Our target was large ribosomal subunit protein mL53 from Hyloidea, or possibly one domain of it: MAAAKGMNVVLKSVRSISVRLCPLRPNVQSTREFLEVINIKKIRTTNTNCKIDVDVRHDNSEPVVDILFGDGERLVIKSENVTCKEMLAKLSAVCSTKDQQAKEKK

Our starting design was this 94-residue minibinder: GLKYYKDFSLEEQLKFLKEWIKNLSPKIAKKILKSIIKYYKENKPDIEKIFASAKKPYKSPEEVLKKYEEILKKYDEDGSDKSYDDIAEAIKNN

Modelled complex:
């Protein structure tokens, strides 16, 4: 029984997530998994204003996960050789830092 | 290398695509399907090149396109069966 490893992600600090991929390309499985995970209700409800979109390409370009935070900062992951777990871990870490910074500045 | 990638035929990759879109919202799933279908229809030389470069069994681009169209039709039919589409049309005609 695998733990739902992305289930700790809180999207409070995230304004939008754009997932770009060529679905016919072989090296997009982790990017597909990432899109599935952030669409889970538990994660989506942490920020109902976060826009999640997919950008379907057919030009054989590498997959990209593009995350725009509420403070204007952007995290861009060239996800071809990055596992879904690694992407979620990076996202969760940045979100946690930004959430903590917001609390401390009150 | 990409060991995980090399273990899948094109047919297996298409199966994963189908399972993938089932786990997404219908709006996102339709967007993906419509984009793939449009690409198959408008870019046959590119699709043939992809199939020629893949180490896969016999399936042709045309067979794959028909399967994608069948899946898209199910999304539309399920929405029609679940939604009030038939009721809405009757109201419009009255």
């Amino acid at each position: 029984m695998a733990a739902a490893k992305g289930m700790n992600v809180v999207l409070k600090s995230v304004r939008s997530i754009s997932v770009r991929l060529c679905p016919l390309r072989p090296n997009v499985q982790s990017t597909r998994e990432f899109l599935e995970v952030i669409n889970i209700k538990k994660i989506r409800t942490t920020n109902t204003n976060c826009k999640i979109d997919v950008d379907v390409r057919h030009d054989n370009s590498e997959p990209v996960v593009d995350i725009l935070f509420g403070d204007g900062e952007r995290l861009v992951i060239k996800s071809e050789n990055v596992t879904c777990k690694e992407m979620l871990a990076k996202l969760s870490a940045v979100c946690s830092t930004k959430d903590q910074q917001a609390k401390e500045k009150k | 290398g990409l060991k995980y990638y090399k273990d899948f035929s094109l047919e297996e990759q298409l199966k994963f695509l189908k399972e993938w879109i089932k786990n997404l919202s219908p709006k996102i799933a339709k967007k993906i399907l419509k984009s793939i279908i449009k690409y198959y229809k408008e870019n046959k030389p590119d699709i043939e090149k992809i199939f020629a470069s893949a180490k896969k069994p016999y399936k042709s681009p045309e067979e794959v396109l028909k399967k994608y169209e069948e899946i898209l039709k199910k999304y539309d039919e399920d929405g029609s069966d679940k939604s009030y589409d038939d009721i809405a049309e009757a109201i419009k005609n009255n």

The site spanned three kinds of surface on the target. A helix contributed Arg32, Leu35, Glu36 and Asn39. Strands contributed Leu21, Ile52, Asp53, Val54 and Val56. Loops supplied the rest, including the stretch from Cys22 to Pro26, along with Arg57, His58 and Asn60. At the outset, the binder's first helix lay mainly against the target's helix, while its second ran along the strand toward the target's His58.

All the structures and binding changes here were computed, and none was measured in the lab. Each mutant was made from the best design so far, the incumbent, and compared with it.

## Ser35 to Arg and Tyr40 to Leu

We began with a pair of mutations in the binder's second helix, Ser35 to Arg and Tyr40 to Leu. The serine sat against the target's Val56 and hydrogen-bonded to His58 through both backbone and side chain. The tyrosine had no steady contact with the target.

The mutant ranked worse than the starting design, and it could not be placed on the target with confidence. A long arginine may not have fitted where the serine did, although the two mutations could not be judged separately.

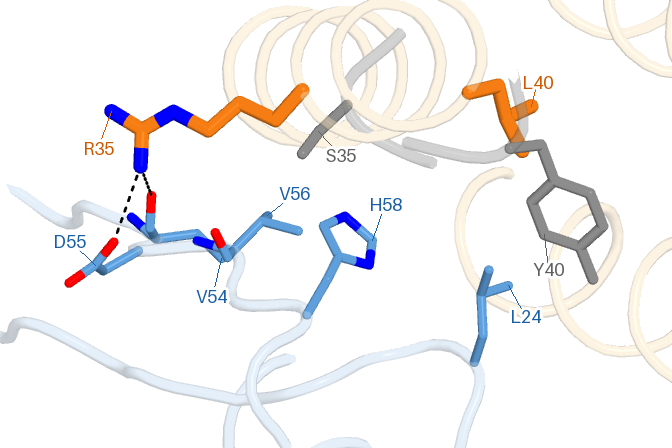
Ser35 to Arg and Tyr40 to Leu, with old side chains in gray, new ones in orange, and target residues, including Val56 and His58, in blue. Each close-up shows one of several predicted models, with close polar atoms joined by dashes; a bond that most other predictions lack is treated as absent in the text.

## Phe8 to Met

Next came Phe8 to Met, in the loop ahead of the binder's first helix. The phenylalanine had no regular partner on the target.

The score was about level, so the starting design stayed. The pose shifted, but methionine found no partner either. Trading one hydrophobic side chain for another apparently mattered little here.

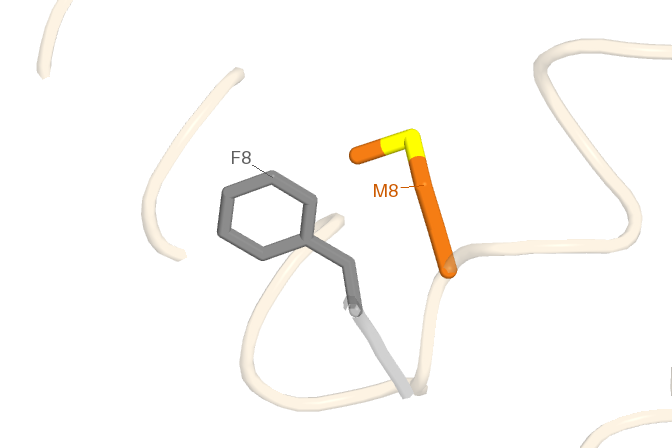
Phe8 to Met, with the old binder laid onto the new pose and no target residue near enough to draw.

## Ser35 to Leu

Ser35 to Leu changed that second-helix serine alone, the one that touched the target's Val56 and hydrogen-bonded to His58.

This was predicted to weaken binding severely, and no reliable pose emerged. Leucine is bulkier than serine and has no hydroxyl to offer the histidine. Together with the arginine mutant, it suggested a snug spot suited to a small polar residue.

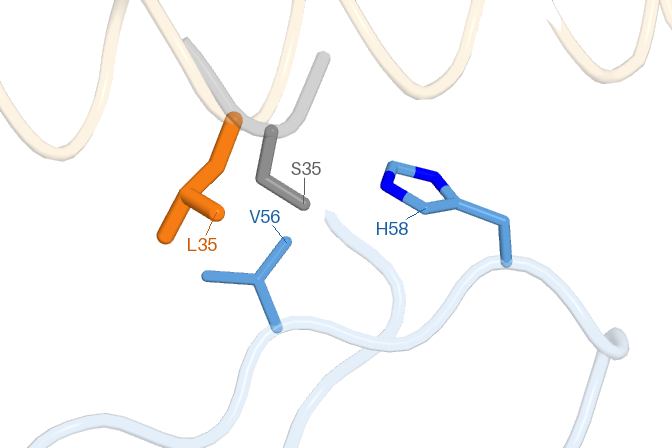
Ser35 to Leu, laid onto the earlier design's pose beside the target's Val56 and His58.

## Trp20 to Asp

In the binder's first helix, we tried Trp20 to Asp. The tryptophan lay against the target's Leu21, Arg32, Leu35 and Glu36, and made a hydrogen bond to the backbone of Arg32.

The mutant scored far below the incumbent, and its position on the target was uncertain. Tryptophan combines a broad nonpolar face with a ring NH that can donate a hydrogen bond. Aspartate offers neither, which probably explained the loss.

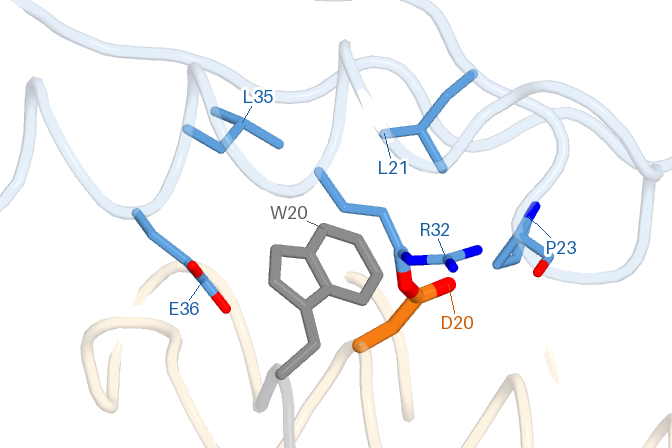
Trp20 to Asp, with the target's Leu21, Pro23, Arg32, Leu35 and Glu36.

## Tyr39 to Lys

Tyr39 to Lys replaced a ring in the binder's second helix that rested against the target's His58.

The result was expected to be a much weaker binder, with no trustworthy pose. A flexible, charged chain was presumably a poor substitute for a flat ring against the histidine.

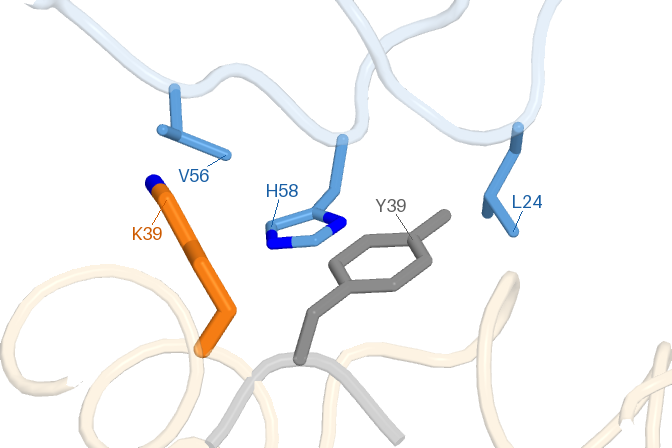
Tyr39 to Lys, with the target's Leu24, Val56 and His58.

## Tyr39 to Glu

Tyr39 to Glu put the opposite charge in place of the same ring beside the target's His58.

It ranked worse than the incumbent, though less drastically than lysine had, and again the pose was unresolved. Since both charges lost ground, the likeliest common cause was removal of the aromatic surface.

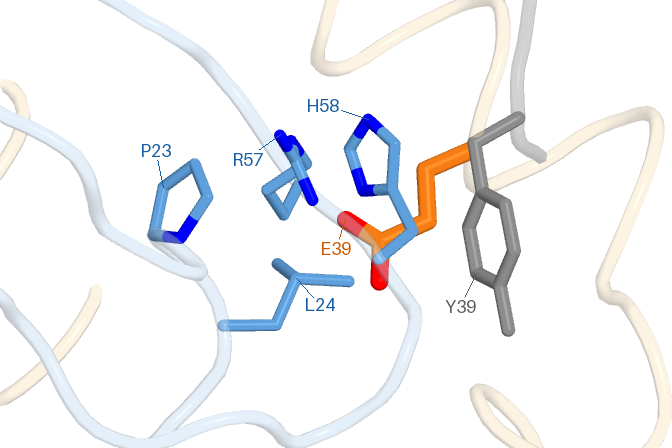
Tyr39 to Glu, laid onto the earlier design's pose near the target's Pro23, Leu24, Arg57 and His58.

## Lys31 to Glu

Lys31 to Glu reversed a charge in the binder's second helix. The lysine formed a salt bridge with the target's Asp53, lay along Val54 and hydrogen-bonded to that valine's backbone.

The reversal was predicted to impair binding, and it left no dependable pose. Glutamate would be expected to repel the aspartate, and it could not take over the lysine's role as a hydrogen-bond donor.

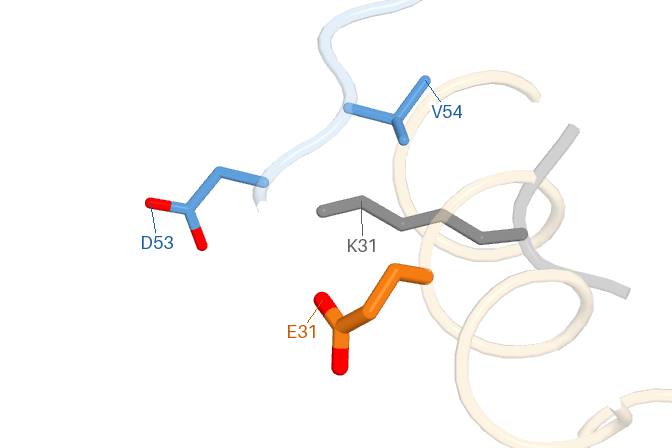
Lys31 to Glu, with the target's Asp53 and Val54.

## Phe16 to Ile

Back in the binder's first helix, Phe16 to Ile replaced a ring that leaned on the target's Arg32.

This mutant scored above the starting design and became the incumbent. The isoleucine met the target's Leu24 instead, and the binder's Tyr4 gained a contact with the target's Pro26. A compact, branched side chain may have suited the leucine and let the binder settle against that loop.

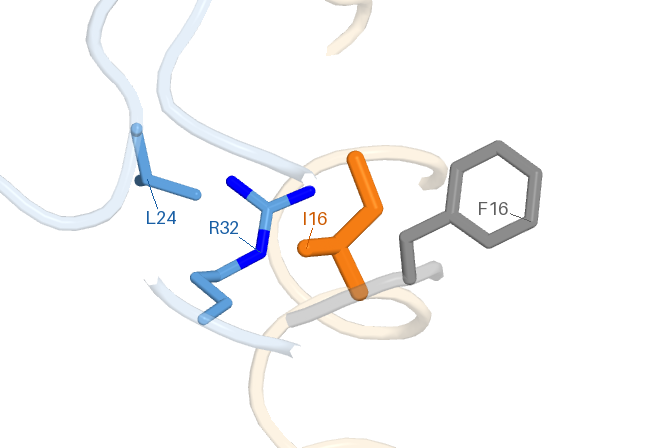
Phe16 to Ile, with the target's Leu24 and Arg32.

## Tyr4 to Trp

With Ile16 in place, we tried Tyr4 to Trp in the binder's opening loop. The tyrosine touched the target's Cys22, Leu24, Arg25, Pro26 and Asn60.

The ranking was essentially unchanged, and the mutation was not kept. Tryptophan retained Leu24, Arg25 and Pro26 but lost Cys22 and Asn60. Either ring seemed able to cover this loop well enough.

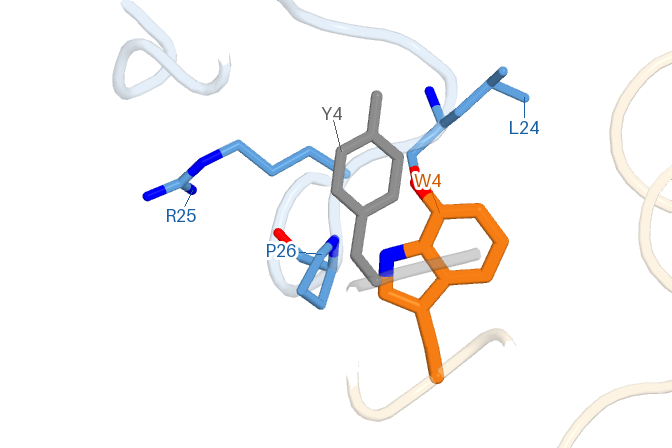
Tyr4 to Trp, with the old binder laid onto the new pose beside the target's Leu24, Arg25 and Pro26.

## Ile28 to Asn

Ile28 to Asn altered a residue in the binder's second helix that nestled against the target's strand at Asp53 and Val54.

Binding was predicted to weaken sharply, and the mutant had no convincing placement. Asparagine is not far from isoleucine in size, but it is polar, so it probably made a poor partner for the hydrophobic surface around the valine.

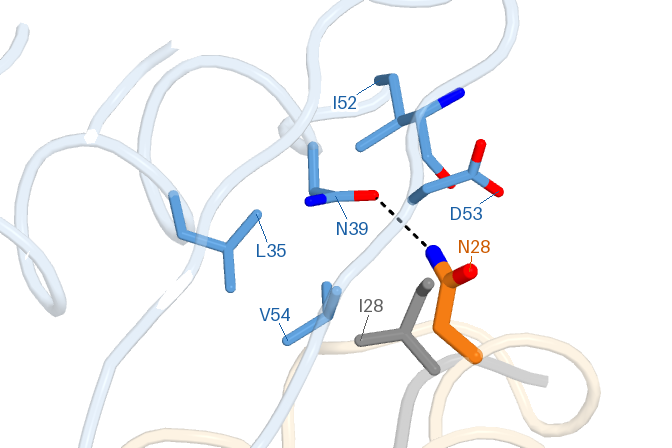
Ile28 to Asn, with the target's Leu35, Asn39, Ile52, Asp53 and Val54.

## Ile16 to Trp

Ile16 to Trp put a large ring at the first-helix position where isoleucine touched the target's Leu24.

The mutant scored below the incumbent. The tryptophan contacted the target's Pro23 and Arg32, the pose moved, and the binder's Tyr4 lost touch with the target's Leu24 and Asn60. Isoleucine had now outranked both phenylalanine and tryptophan, suggesting that aromatic bulk here hindered the fit against the loop.

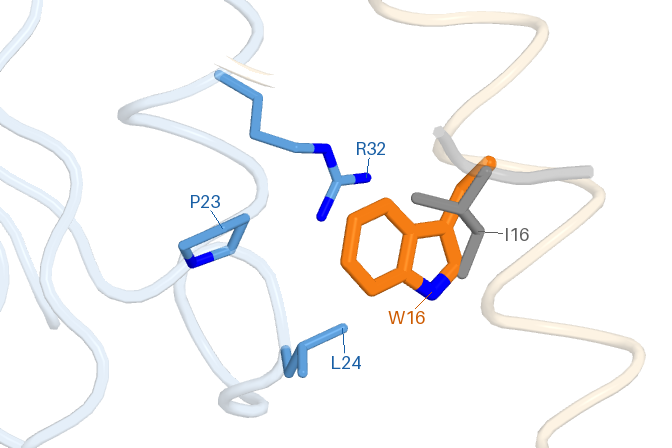
Ile16 to Trp, with the target's Pro23, Leu24 and Arg32.

## Trp20 to Met and Ile28 to Phe

This mutant combined Trp20 to Met in the binder's first helix with Ile28 to Phe in its second. The tryptophan covered the target's Leu21, Pro23, Arg32, Leu35 and Glu36, with its hydrogen bond to the Arg32 backbone. The isoleucine touched Asp53 and Val54.

Together they ranked worse. Phenylalanine kept the isoleucine's partners and also reached the target's Leu35, Asn39 and Ile52, but methionine held only Arg32, without the hydrogen bond. The binder's Tyr4 also let go of the target's Pro26, and its Asn23 of Glu36. Losing the tryptophan was a plausible cause, but neither mutation was tested alone.

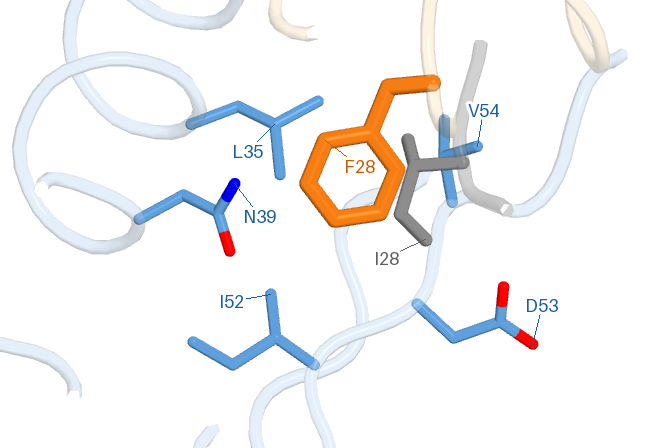
Ile28 to Phe, with the target's Leu35, Asn39, Ile52, Asp53 and Val54.

## Ile36 to Gln

Ile36 to Gln changed a residue in the binder's second helix that only grazed the target's His58.

Predicted binding was about the same, and the incumbent stayed. Glutamine brushed the target's Pro23, Leu24, Val56 and His58 without engaging any firmly. With so light a contact, the position apparently tolerated a polar side chain.

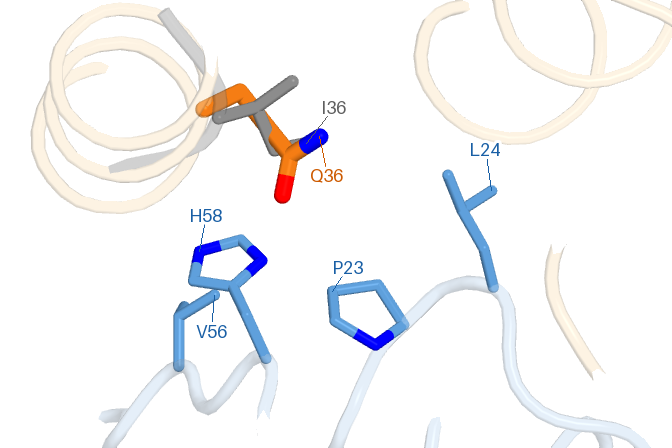
Ile36 to Gln, with the target's Pro23, Leu24, Val56 and His58.

## Leu2 to Pro

Near the binder's N-terminus, Leu2 to Pro replaced a loop residue that had no lasting contact with the target.

The mutation was predicted to improve binding, and Pro2 joined Ile16 in the incumbent. Proline made no steady contact either, and the binder's Tyr4 lost the target's Pro26. Proline can stiffen a loop, but the contacts did not explain the gain.

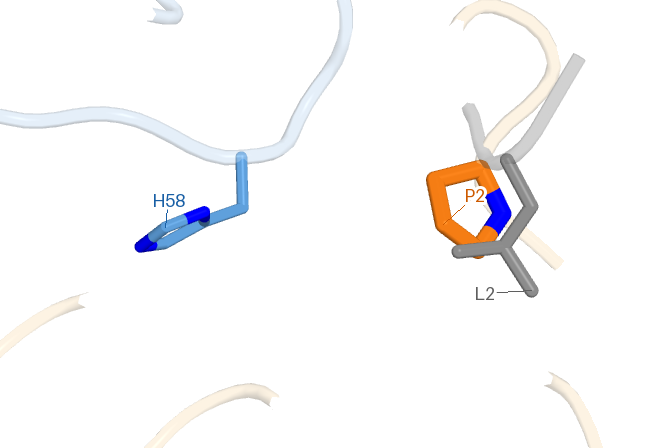
Leu2 to Pro, with the target's His58.

## Leu17 to Ile and Ile36 to Leu

We then paired Leu17 to Ile in the binder's first helix with Ile36 to Leu in its second. Leu17 had no consistent target contact, while Ile36 just skimmed the target's Pro23 and His58.

The pair scored above the incumbent, and both were carried forward. Ile17 reached the target's Leu24, and Leu36 sat properly against His58. The binder's opening loop changed its grip too: Tyr4 released the target's Cys22, Leu24 and Arg25, while Tyr5 picked up Arg25, His58 and a hydrogen bond to the Arg57 backbone. Both mutations moved a branch point without changing size, so a better shape match seemed likely, though neither could be credited alone.

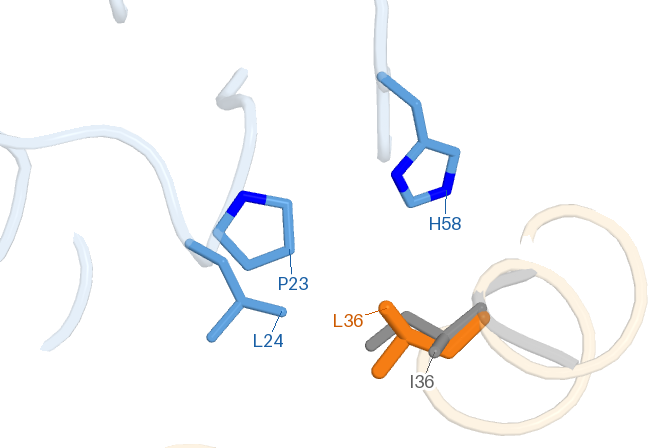
Ile36 to Leu, with the target's Pro23, Leu24 and His58.

## Trp20 to Asn

Trp20 to Asn returned to the first-helix tryptophan, still spread across the target's Leu21, Pro23, Arg32, Leu35 and Glu36 and bonded to the Arg32 backbone.

The mutant ranked far worse, and where it would sit was unclear. Asparagine is neutral and can donate hydrogen bonds, yet it fell steeply, as aspartate had. What every replacement here lacked was the large ring, which was probably the essential feature.

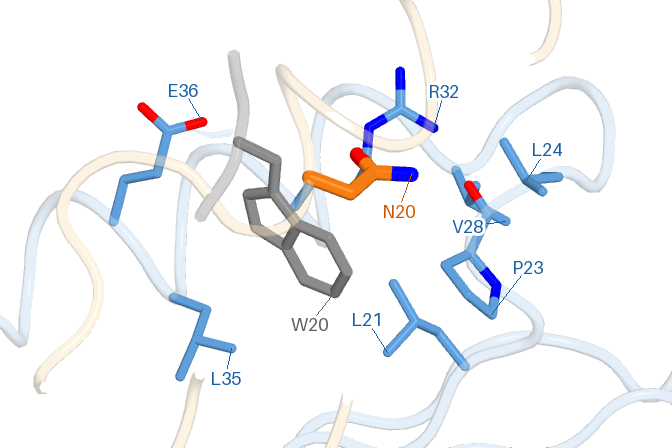
Trp20 to Asn, laid onto the earlier design's pose among target residues including Leu21, Pro23, Arg32, Leu35 and Glu36.

## Pro61 to Val

Pro61 to Val lay in the binder's third helix, where the proline made no steady contact with the target.

This mutant was expected to be a stronger binder, and it took over as incumbent. Valine also stayed clear of the target, so the contacts offered no explanation. Any benefit may have come through the binder's own fold.

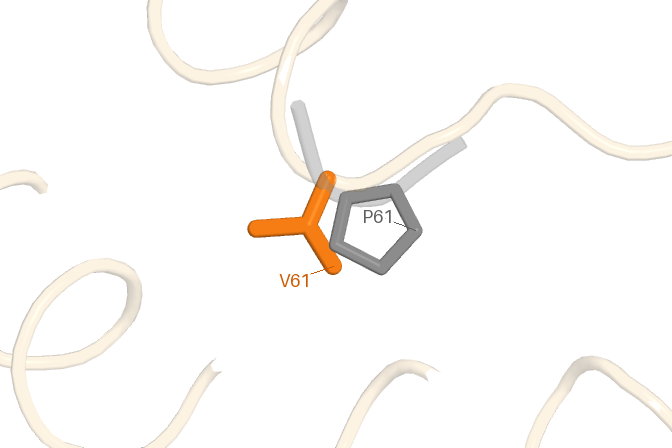
Pro61 to Val, with no target residue close enough to draw.

## Tyr5 to Pro

Tyr5 to Pro changed the binder's opening loop. By then this tyrosine lay against the target's Cys22, Leu24, Arg25 and His58, and hydrogen-bonded to His58 and the backbone of Arg57.

The mutant scored below the incumbent and was dropped. Proline kept only Leu24, and the binder's Ser35 lost its backbone hydrogen bond to the target's His58. Without a long ring and a hydroxyl, proline presumably could not bridge the target's loops.

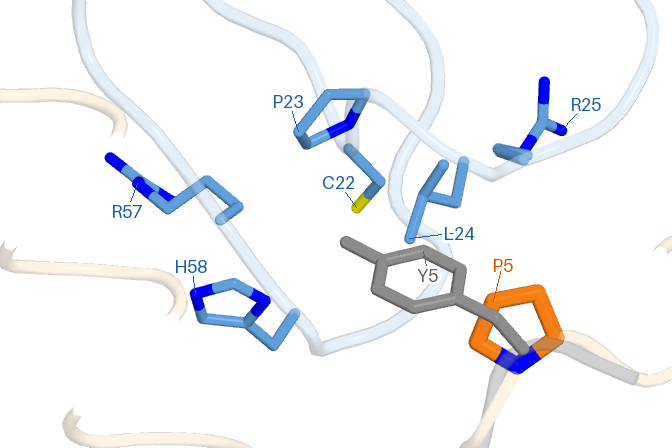
Tyr5 to Pro, with target residues including Cys22, Leu24, Arg25, Arg57 and His58.

## The design and the target

The best design overall carried Leu2 to Pro, Phe16 to Ile, Leu17 to Ile, Ile36 to Leu and Pro61 to Val. It ranked far better than the start, and its interface was predicted with confidence.

Its sequence was: GPKYYKDFSLEEQLKIIKEWIKNLSPKIAKKILKSLIKYYKENKPDIEKIFASAKKPYKSVEEVLKKYEEILKKYDEDGSDKSYDDIAEAIKNN

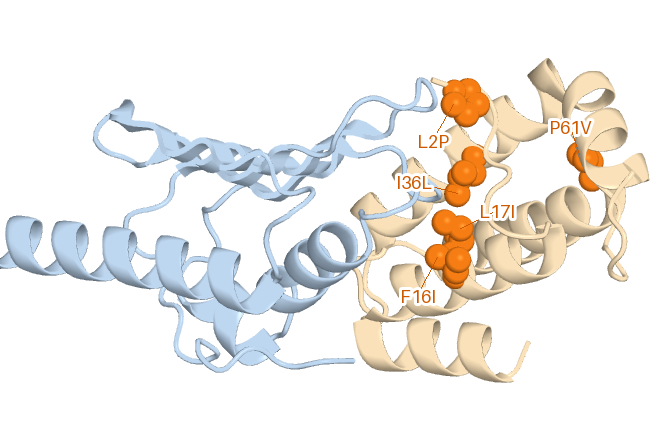
The whole final complex, with the target in pale blue, the binder in pale orange and side chains that differ from the start as orange spheres.

So what did this target want? Against its helix, the predictions favored tryptophan at binder position 20, covering the hydrophobic surface and bonding to the backbone of the target's Arg32. Along its strand, they favored a hydrophobic residue such as isoleucine at 28 and a positive lysine at 31, opposite the target's Asp53.

Around the target's His58, they favored a small, hydrogen-bonding serine at binder position 35 and tyrosines at 5 and 39. Beside the target's Leu24, they preferred isoleucine at 16. Ile17 and Leu36 were favored as a pair, and Pro2 and Val61 helped for reasons the interface did not reveal.

The predictions argued against small polar residues at binder positions 20 and 28, a negative charge at 31, bulk at 35, either charge at 39, aromatic rings at 16, and proline in place of the tyrosine at 5.